# Editing a minibinder against a YdhG-like domain-containing protein

The target was a YdhG-like domain-containing protein.

Target sequence: MNMKANPEIDNFIQDLLFVDEDKGEIAISLTKLVLEIAPSAKEDIKYGGLVFVSDKRLFCGIFIRKNHISVEFDRGAEMQDPDNFLEGSGKNRRHLKIFQQEDIKNKKVEYYIKQSFKL

Starting binder sequence: GLREKLAHLSPEAKRDIYAYYQIVSYGGKKRPSDEEDENAEEKLIEAIAKYLAEARKAGNKEGASGLISLASSTFKSPEARLAFAKQVLEEAQ

Co-folded model of the target and the binder:
């Protein structure tokens, strides 16, 4: 559960849990993981999703799609991707598609969040 | 809020509407990096109008009322409101 000090984030999460419990639980798990890796990151709502900012850089975003959750990295094109889990055709941004809770571990989301945070 | 307005709709309707609602209501300016983000307002108009027609046909008065309330609170510009009204009339065919 996100910090109670930001009611907009709380409402976003409660709306998501109401609409799609599985995606809501995945979003909560991903938020916990980002904040464990980057405890100083500021959580916000931008562009329709949960975004995480450190040193004025949006290094990670969690975006709810119809069939998956997209974990997006602003400089994903610069990241090591030995298993080819990153998707996206833009110049810089890449994302991981998370369809179920197990994908967080199986697609090594922690590895990508750590890389993005350190860039 | 959103939950009260969608409370009487099917899980499918909730998910279809939410897919674009969160972009329109939480998003501010669109980012150009994902095709699903493009035309989110237009797609939301279409989804709400579609499920409004279905709710009316099924006699789901509470679902229809929630969808009208959602459209009223979400579509603020005269252009969006007109587009919604046109889509509602089209779906009533």

All structures and binding outcomes here were predicted by computation, not measured in an assay.

## Arg3Tyr and Arg15Lys

The mutant combining Arg3Tyr and Arg15Lys was a much poorer predicted binder than the starting design. In the binder's first helix, Arg3 had formed a salt bridge with target Asp15, hydrogen-bonded to Asn11 and rested against Gln14 and Phe18. Tyrosine kept only the contact with target Phe18. In the second helix, Lys15 still touched target Asp20 but no longer Val19. Losing Arg3's polar network was probably the larger cost.

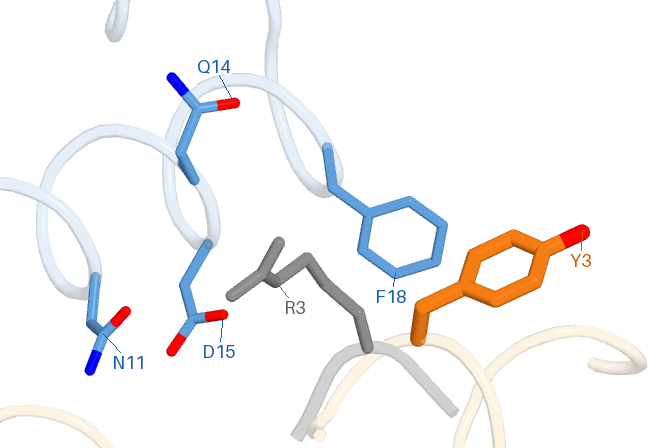
Arg3Tyr beside target Asn11, Gln14, Asp15 and Phe18, with the old side chain gray, the new one orange and target residues blue. Here and below, any dashes link polar atoms that lie close in one sampled model; the text goes by what most predictions agree on, which may be fewer bonds.

## Tyr18Glu and Ser33Ile

With Tyr18Glu and Ser33Ile, the design fell far behind the start in the prediction. The binder's Tyr18, in the second helix, had nestled against target Leu16, Val19 and Ile64, while its loop residue Ser33 had hydrogen-bonded to target Arg93. The mutant could not be placed reliably, but a carboxylate would be expected to suit that hydrophobic patch poorly.

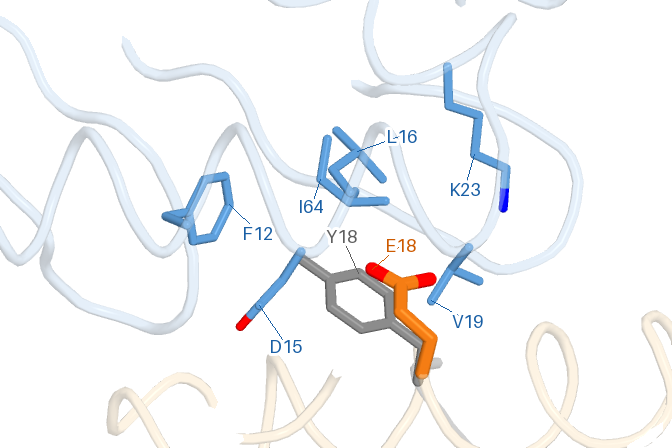
Tyr18Glu among target Phe12, Asp15, Leu16, Val19 and Ile64.

## Asp16Asn and Asp34Lys

Together, Asp16Asn and Asp34Lys diminished predicted binding relative to the start. In the binder's second helix, Asn16 touched target Lys66 without the former salt bridge. Loop position 34 traded a salt bridge with target Arg65 for one with Glu72, leaving its new positive charge near that arginine. Repulsion there may have contributed.

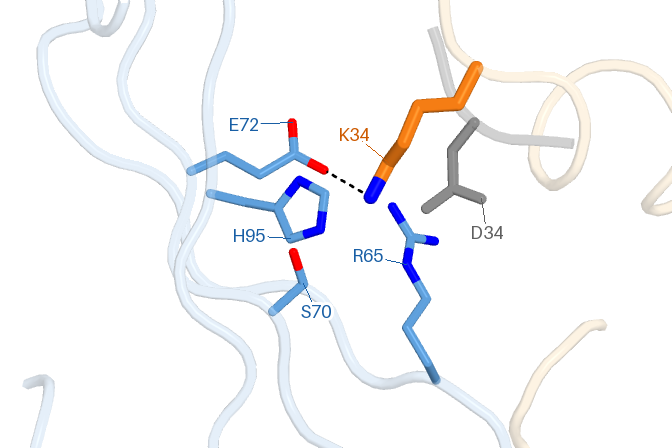
Asp34Lys near target Arg65, Ser70, Glu72 and His95.

## Arg3Lys and Arg31Glu

Pairing Arg3Lys with Arg31Glu gave a poorer predicted binder than the starting design. Although still positive, binder Lys3 held only target Phe18, suggesting that charge alone could not replace arginine's reach and hydrogen bonding. In the binder's loop, Arg31 had lain against target Tyr47, Phe63 and Arg93 and paired with Glu72. Glutamate made only a backbone hydrogen bond to target Arg93, and the whole binder shifted.

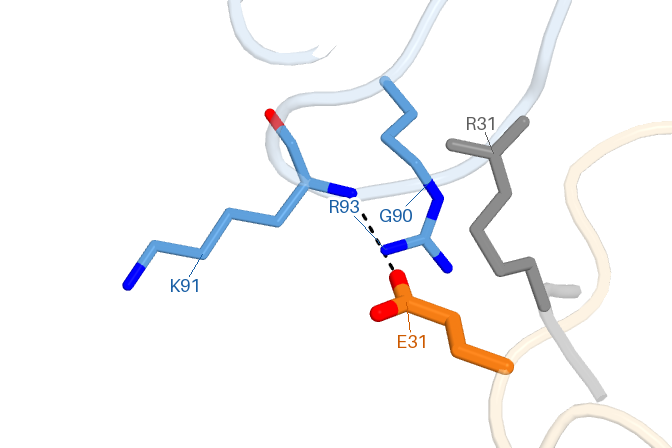
Arg31Glu near target Gly90, Lys91 and Arg93, with the old binder laid onto the new pose.

## Tyr26His and Asp34Tyr

The Tyr26His and Asp34Tyr mutant came out far behind the start in the prediction. Binder loop residue Tyr26 had hydrogen-bonded to target Asn11 and Asp15 while touching Phe12, Ile45 and Gly48. A shorter histidine might not span those partners, and tyrosine at binder position 34 lacked the charge to pair with target Arg65. No dependable bound arrangement emerged to check either idea.

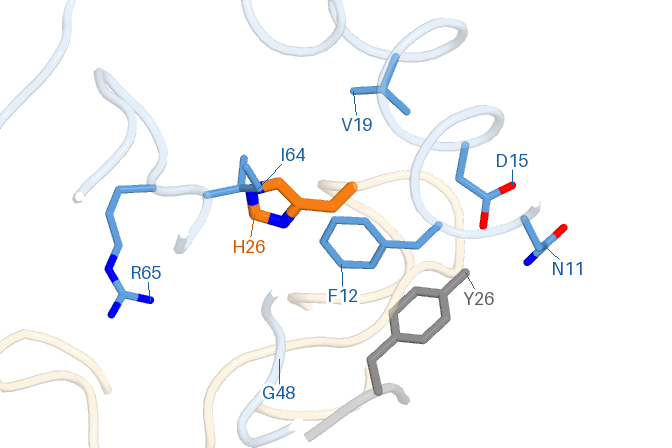
Tyr26His laid onto the earlier design's pose, near target Asn11, Phe12, Asp15 and Gly48.

## Lys14Asp, Tyr18Trp and Tyr26Thr

Predicted binding dropped below that of the start with Lys14Asp, Tyr18Trp and Tyr26Thr. In the binder's second helix, Asp14 kept target Val19 but lost Phe18, whereas the larger Trp18 added target Phe12 and Asp15. Binder Thr26 replaced tyrosine's broad contacts with a hydrogen bond to the backbone of target Gly48, and binder Arg31 lost its salt bridge. The extra tryptophan surface apparently did not compensate.

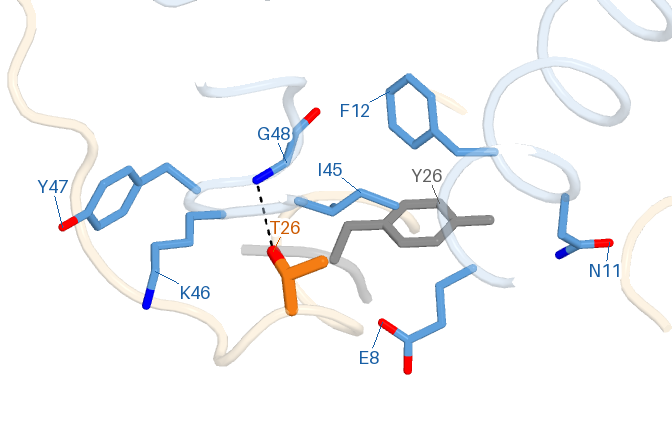
Tyr26Thr beside target Asn11, Phe12, Ile45 and Gly48.

## Arg3Leu and Pro32Trp

Arg3Leu with Pro32Trp greatly diminished predicted binding compared with the start. Binder loop residue Pro32 had only grazed target Arg93, while tryptophan spread across a surface including Tyr47, Leu58, Phe63 and Phe73. However, binder Leu3 could not make arginine's polar bonds to target Asn11 and Asp15, and binder Arg31 left target Tyr47. A wider footprint at one position was no guarantee of a better design.

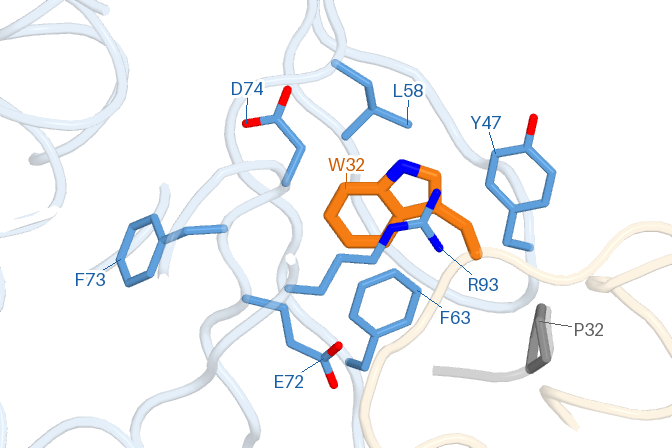
Pro32Trp near target Tyr47, Leu58, Phe63, Phe73 and Arg93, with the old binder laid onto the new pose.

## Lys14Arg and Lys29Glu

The mutant carrying Lys14Arg and Lys29Glu came out ahead of the start in the prediction and became the best design so far. Binder Arg14 touched target Phe18 and Val19, as lysine had. In the loop, Lys29 had brushed target Tyr47, and glutamate found no lasting partner. The contacts did not explain the gain, especially as binder Tyr26 and Gly27 lost hydrogen bonds. Both edits were carried forward.

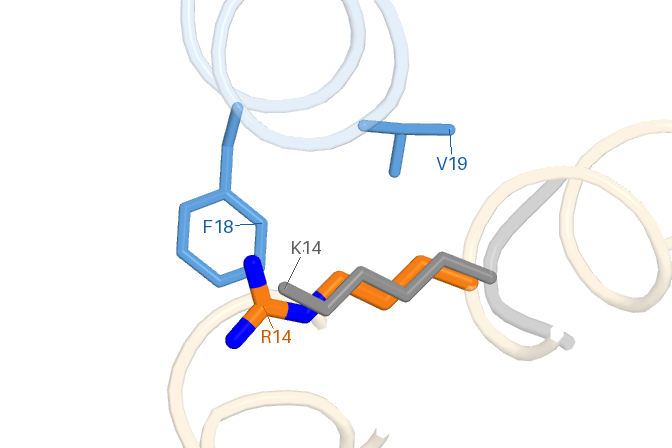
Lys14Arg beside target Phe18 and Val19.

## Arg14Tyr, Tyr18Lys and Glu29Leu

Combining Arg14Tyr, Tyr18Lys and Glu29Leu produced a far poorer predicted binder than the best design so far. Its placement was too uncertain to assign new contacts. Like glutamate earlier, lysine at binder position 18 would bring a charge to target Leu16, Val19 and Ile64. That was a plausible cause, though the other edits could have shared the blame.

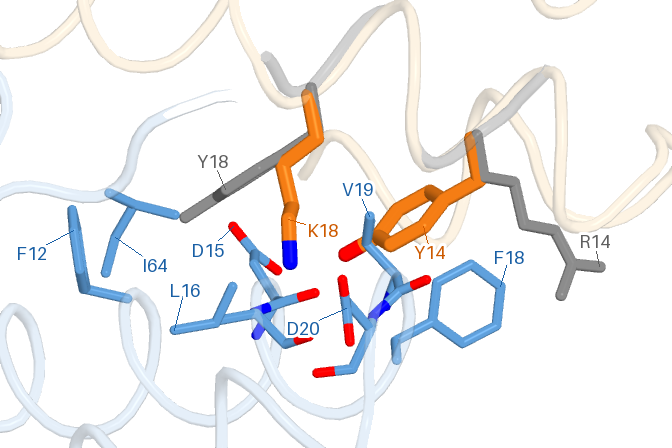
Tyr18Lys and Arg14Tyr laid onto the earlier design's pose, near target Leu16, Phe18, Val19 and Ile64.

## Arg14Val and Gln22Tyr

Arg14Val and Gln22Tyr left the mutant far behind the best design so far in the prediction. In the binder's second helix, Gln22 had touched target Gly48 and hydrogen-bonded to the backbone of Ile64. Tyrosine may have been too bulky there, and binder Val14 too short to reach target Phe18, but there was no trustworthy complex to inspect.

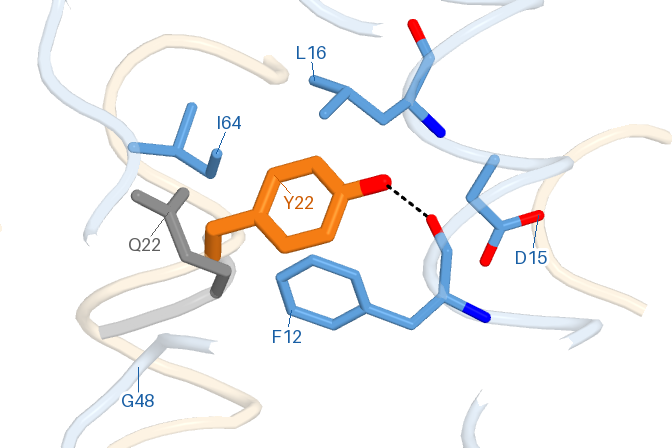
Gln22Tyr among target Phe12, Asp15, Leu16, Gly48 and Ile64.

## Tyr18Phe and Gln22Pro

Together, Tyr18Phe and Gln22Pro boosted predicted binding, and both joined the best design so far. Binder Phe18 preserved the ring's contacts with target Leu16, Val19 and Ile64 and added Asp15. Binder Pro22 gave up glutamine's hydrogen bond but sat against target Phe12 as well as Gly48. Although proline often disrupts helices, shedding a hydroxyl and an amide may have suited this largely nonpolar surface.

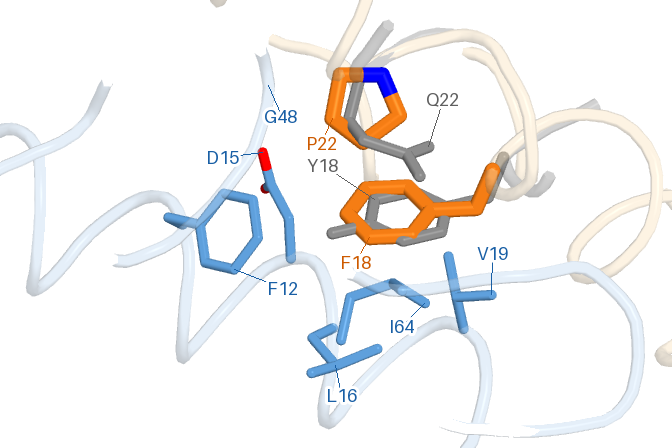
Tyr18Phe and Gln22Pro beside target Phe12, Leu16, Val19, Gly48 and Ile64.

## Arg15Lys and Ser33Asp

With Arg15Lys and Ser33Asp, the prediction was about level with the best design so far, and neither edit was kept. Binder Lys15 again held target Asp20 and lost Val19, while binder position 33 only skimmed target Arg93 before and after. This tolerance suggested that Arg3Tyr had caused most of the first mutant's decline.

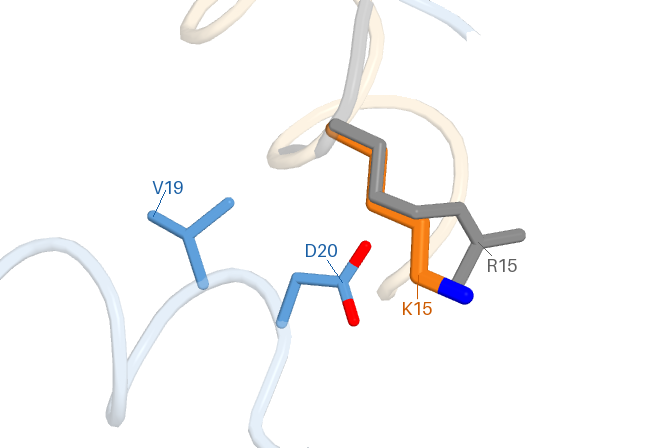
Arg15Lys beside target Val19 and Asp20.

## Ala19Tyr and Gly27Leu

The Ala19Tyr and Gly27Leu mutant was a much poorer predicted binder than the best design so far. In the second helix, Tyr19 reached target Arg65 as well as Lys66, while binder Asp16 lost its salt bridge. Binder Gly27, whose backbone hydrogen bond to target Tyr47 had by then returned, gave way to a leucine that hardly met that residue. The loop may have needed glycine's flexibility.

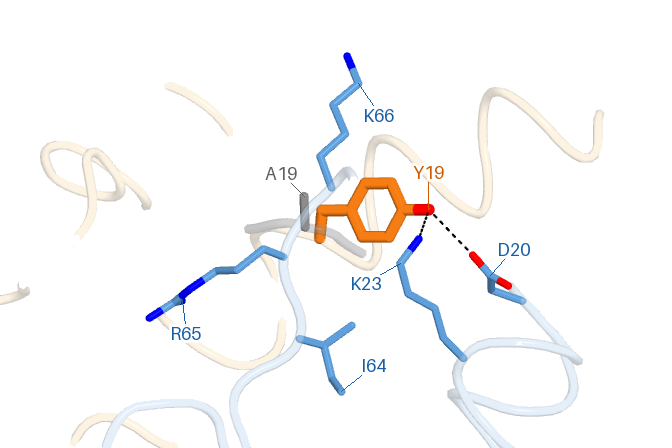
Ala19Tyr near target Ile64, Arg65 and Lys66.

## Phe18Ala, Ile23Leu and Pro32Ile

Against the best design so far, Phe18Ala, Ile23Leu and Pro32Ile sharply diminished predicted binding. Binder Ala18 reached only target Val19, abandoning Asp15, Leu16 and Ile64. Further along that helix, Leu23 settled against target Arg65, and loop residue Ile32 lost proline's backbone hydrogen bond to target Arg93. Removing the ring from the hydrophobic patch seemed the likeliest cost.

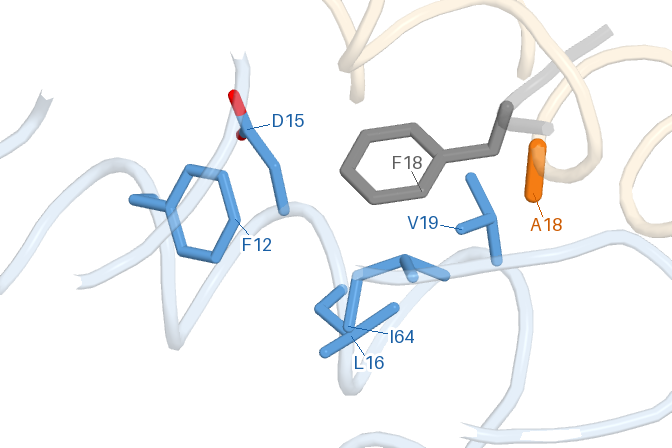
Phe18Ala among target Phe12, Asp15, Leu16, Val19 and Ile64.

## Leu2His and Asp16Tyr

The prediction put the Leu2His and Asp16Tyr mutant far behind the best design so far. In the first helix, His2 scarcely reached target Asp15, where leucine had rested. Binder Tyr16 lost the salt bridge to target Lys66, and binder Phe18 slipped off target Ile64. Neither new ring found a firm partner, though these losses only partly explained so large a decline.

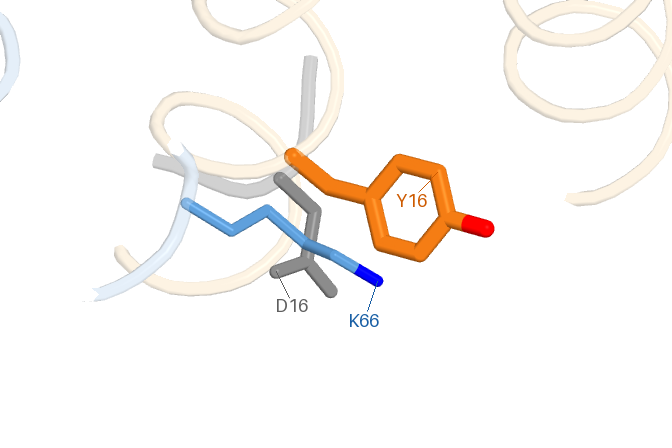
Asp16Tyr beside target Lys66.

## Leu2Val and Ala19Leu

Leu2Val and Ala19Leu left predicted binding essentially unchanged, so the best design so far stood. Binder Val2 maintained the contact with target Asp15, and binder Leu19 extended from target Lys66 to Arg65. The binder again lost its Asp16 salt bridge and the contact between its Phe18 and target Ile64, implying that neither was indispensable.

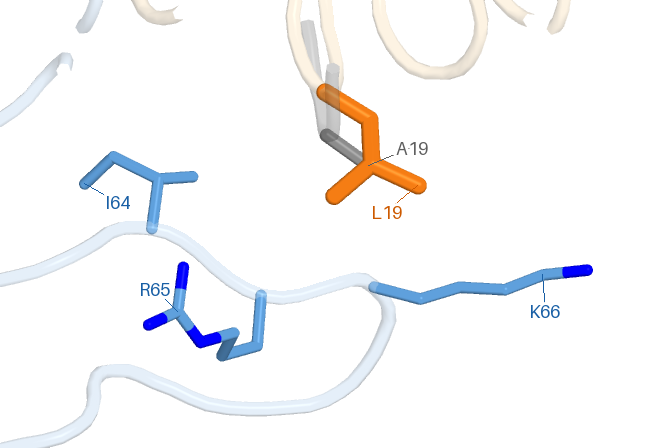
Ala19Leu near target Ile64, Arg65 and Lys66.

## Ala19Leu, Glu36Tyr and Asp37Tyr

Ala19Leu, Glu36Tyr and Asp37Tyr made a better predicted binder than the best design so far, and all three were kept. Binder Leu19 again met target Arg65 and Lys66. Both loop edits surrendered salt bridges to target Arg65, but Tyr36 still lay against that arginine, and Tyr37 leaned on target Tyr47 and hydrogen-bonded to its backbone. Because Ala19Leu had brought no gain alongside Leu2Val, the tyrosines plausibly helped, though no edit was tested alone.

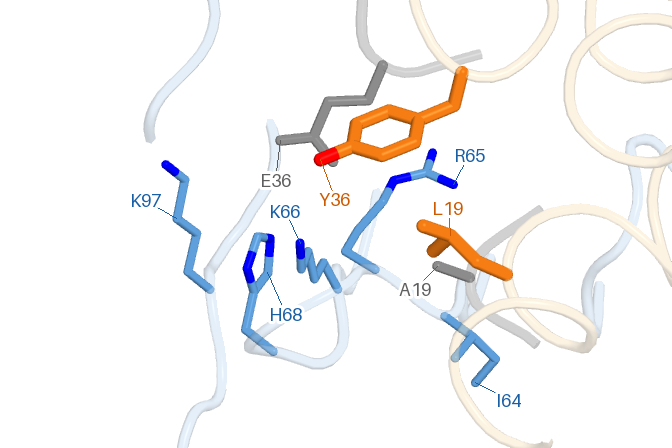
Ala19Leu and Glu36Tyr near target Arg65, Lys66, His68 and Lys97.

## Arg3Asn and Leu6Asp

With Arg3Asn and Leu6Asp, predicted binding fell far below that of the best design so far. Binder Asn3 touched target Phe18 and made a backbone hydrogen bond to Asp15, but lost the salt bridge and the bond to Asn11. In the same helix, Asp6 lost leucine's faint contacts with target Phe18 and Val19, while binder Arg15 left target Val19 and Asp20. A more negative helix probably suited this acidic stretch poorly.

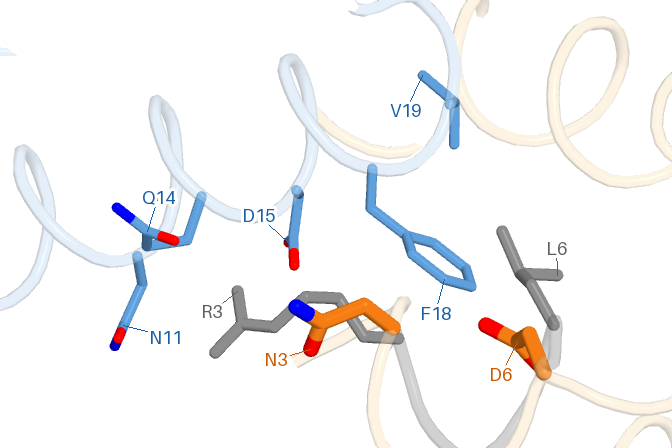
Arg3Asn and Leu6Asp beside target Asn11, Gln14, Asp15, Phe18 and Val19.

## The resulting design

The overall best design carried Lys14Arg, Tyr18Phe, Ala19Leu, Gln22Pro, Lys29Glu, Glu36Tyr and Asp37Tyr. It was a far better predicted binder than the start, with a confidently modelled interface.

Final binder sequence: GLREKLAHLSPEARRDIFLYYPIVSYGGEKRPSDEYYENAEEKLIEAIAKYLAEARKAGNKEGASGLISLASSTFKSPEARLAFAKQVLEEAQ

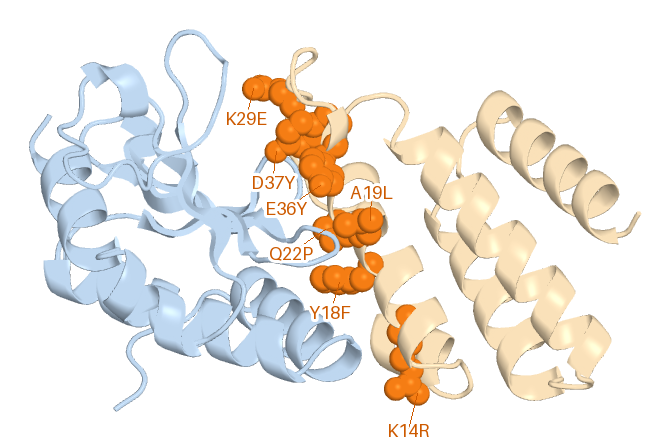
The whole final complex, with the target pale blue, the binder pale orange and side chains that differ from the start as orange spheres.

## What this target wanted from a binder

Along the target helix spanning Asn11 to Val19, the predictions favored a polar anchor beside a hydrophobic core. Binder Arg3 supplied the anchor at target Asn11 and Asp15, and every mutant replacing it fell behind. The favored core paired phenylalanine at binder position 18 with a compact proline at 22, flanked by arginine at 14 and arginine or lysine at 15. Binder Tyr26 offered both a ring for target Phe12 and Ile45 and hydrogen bonds to Asn11 and Asp15.

Around target Tyr47, Arg65, Lys66 and Glu72, the predictions favored complementary charges mixed with nonpolar surface. Binder Arg31 paired with target Glu72, and binder Asp34 with target Arg65, while the binder's Leu19, Tyr36 and Tyr37 covered nearby side chains.

Because edits always came in groups, these preferences remained inferences. The predictions favored avoiding a charged or tiny side chain at binder position 18, bulk at 22 or 27, smaller replacements for Arg3 or Tyr26, and reversed charges at 31 or 34.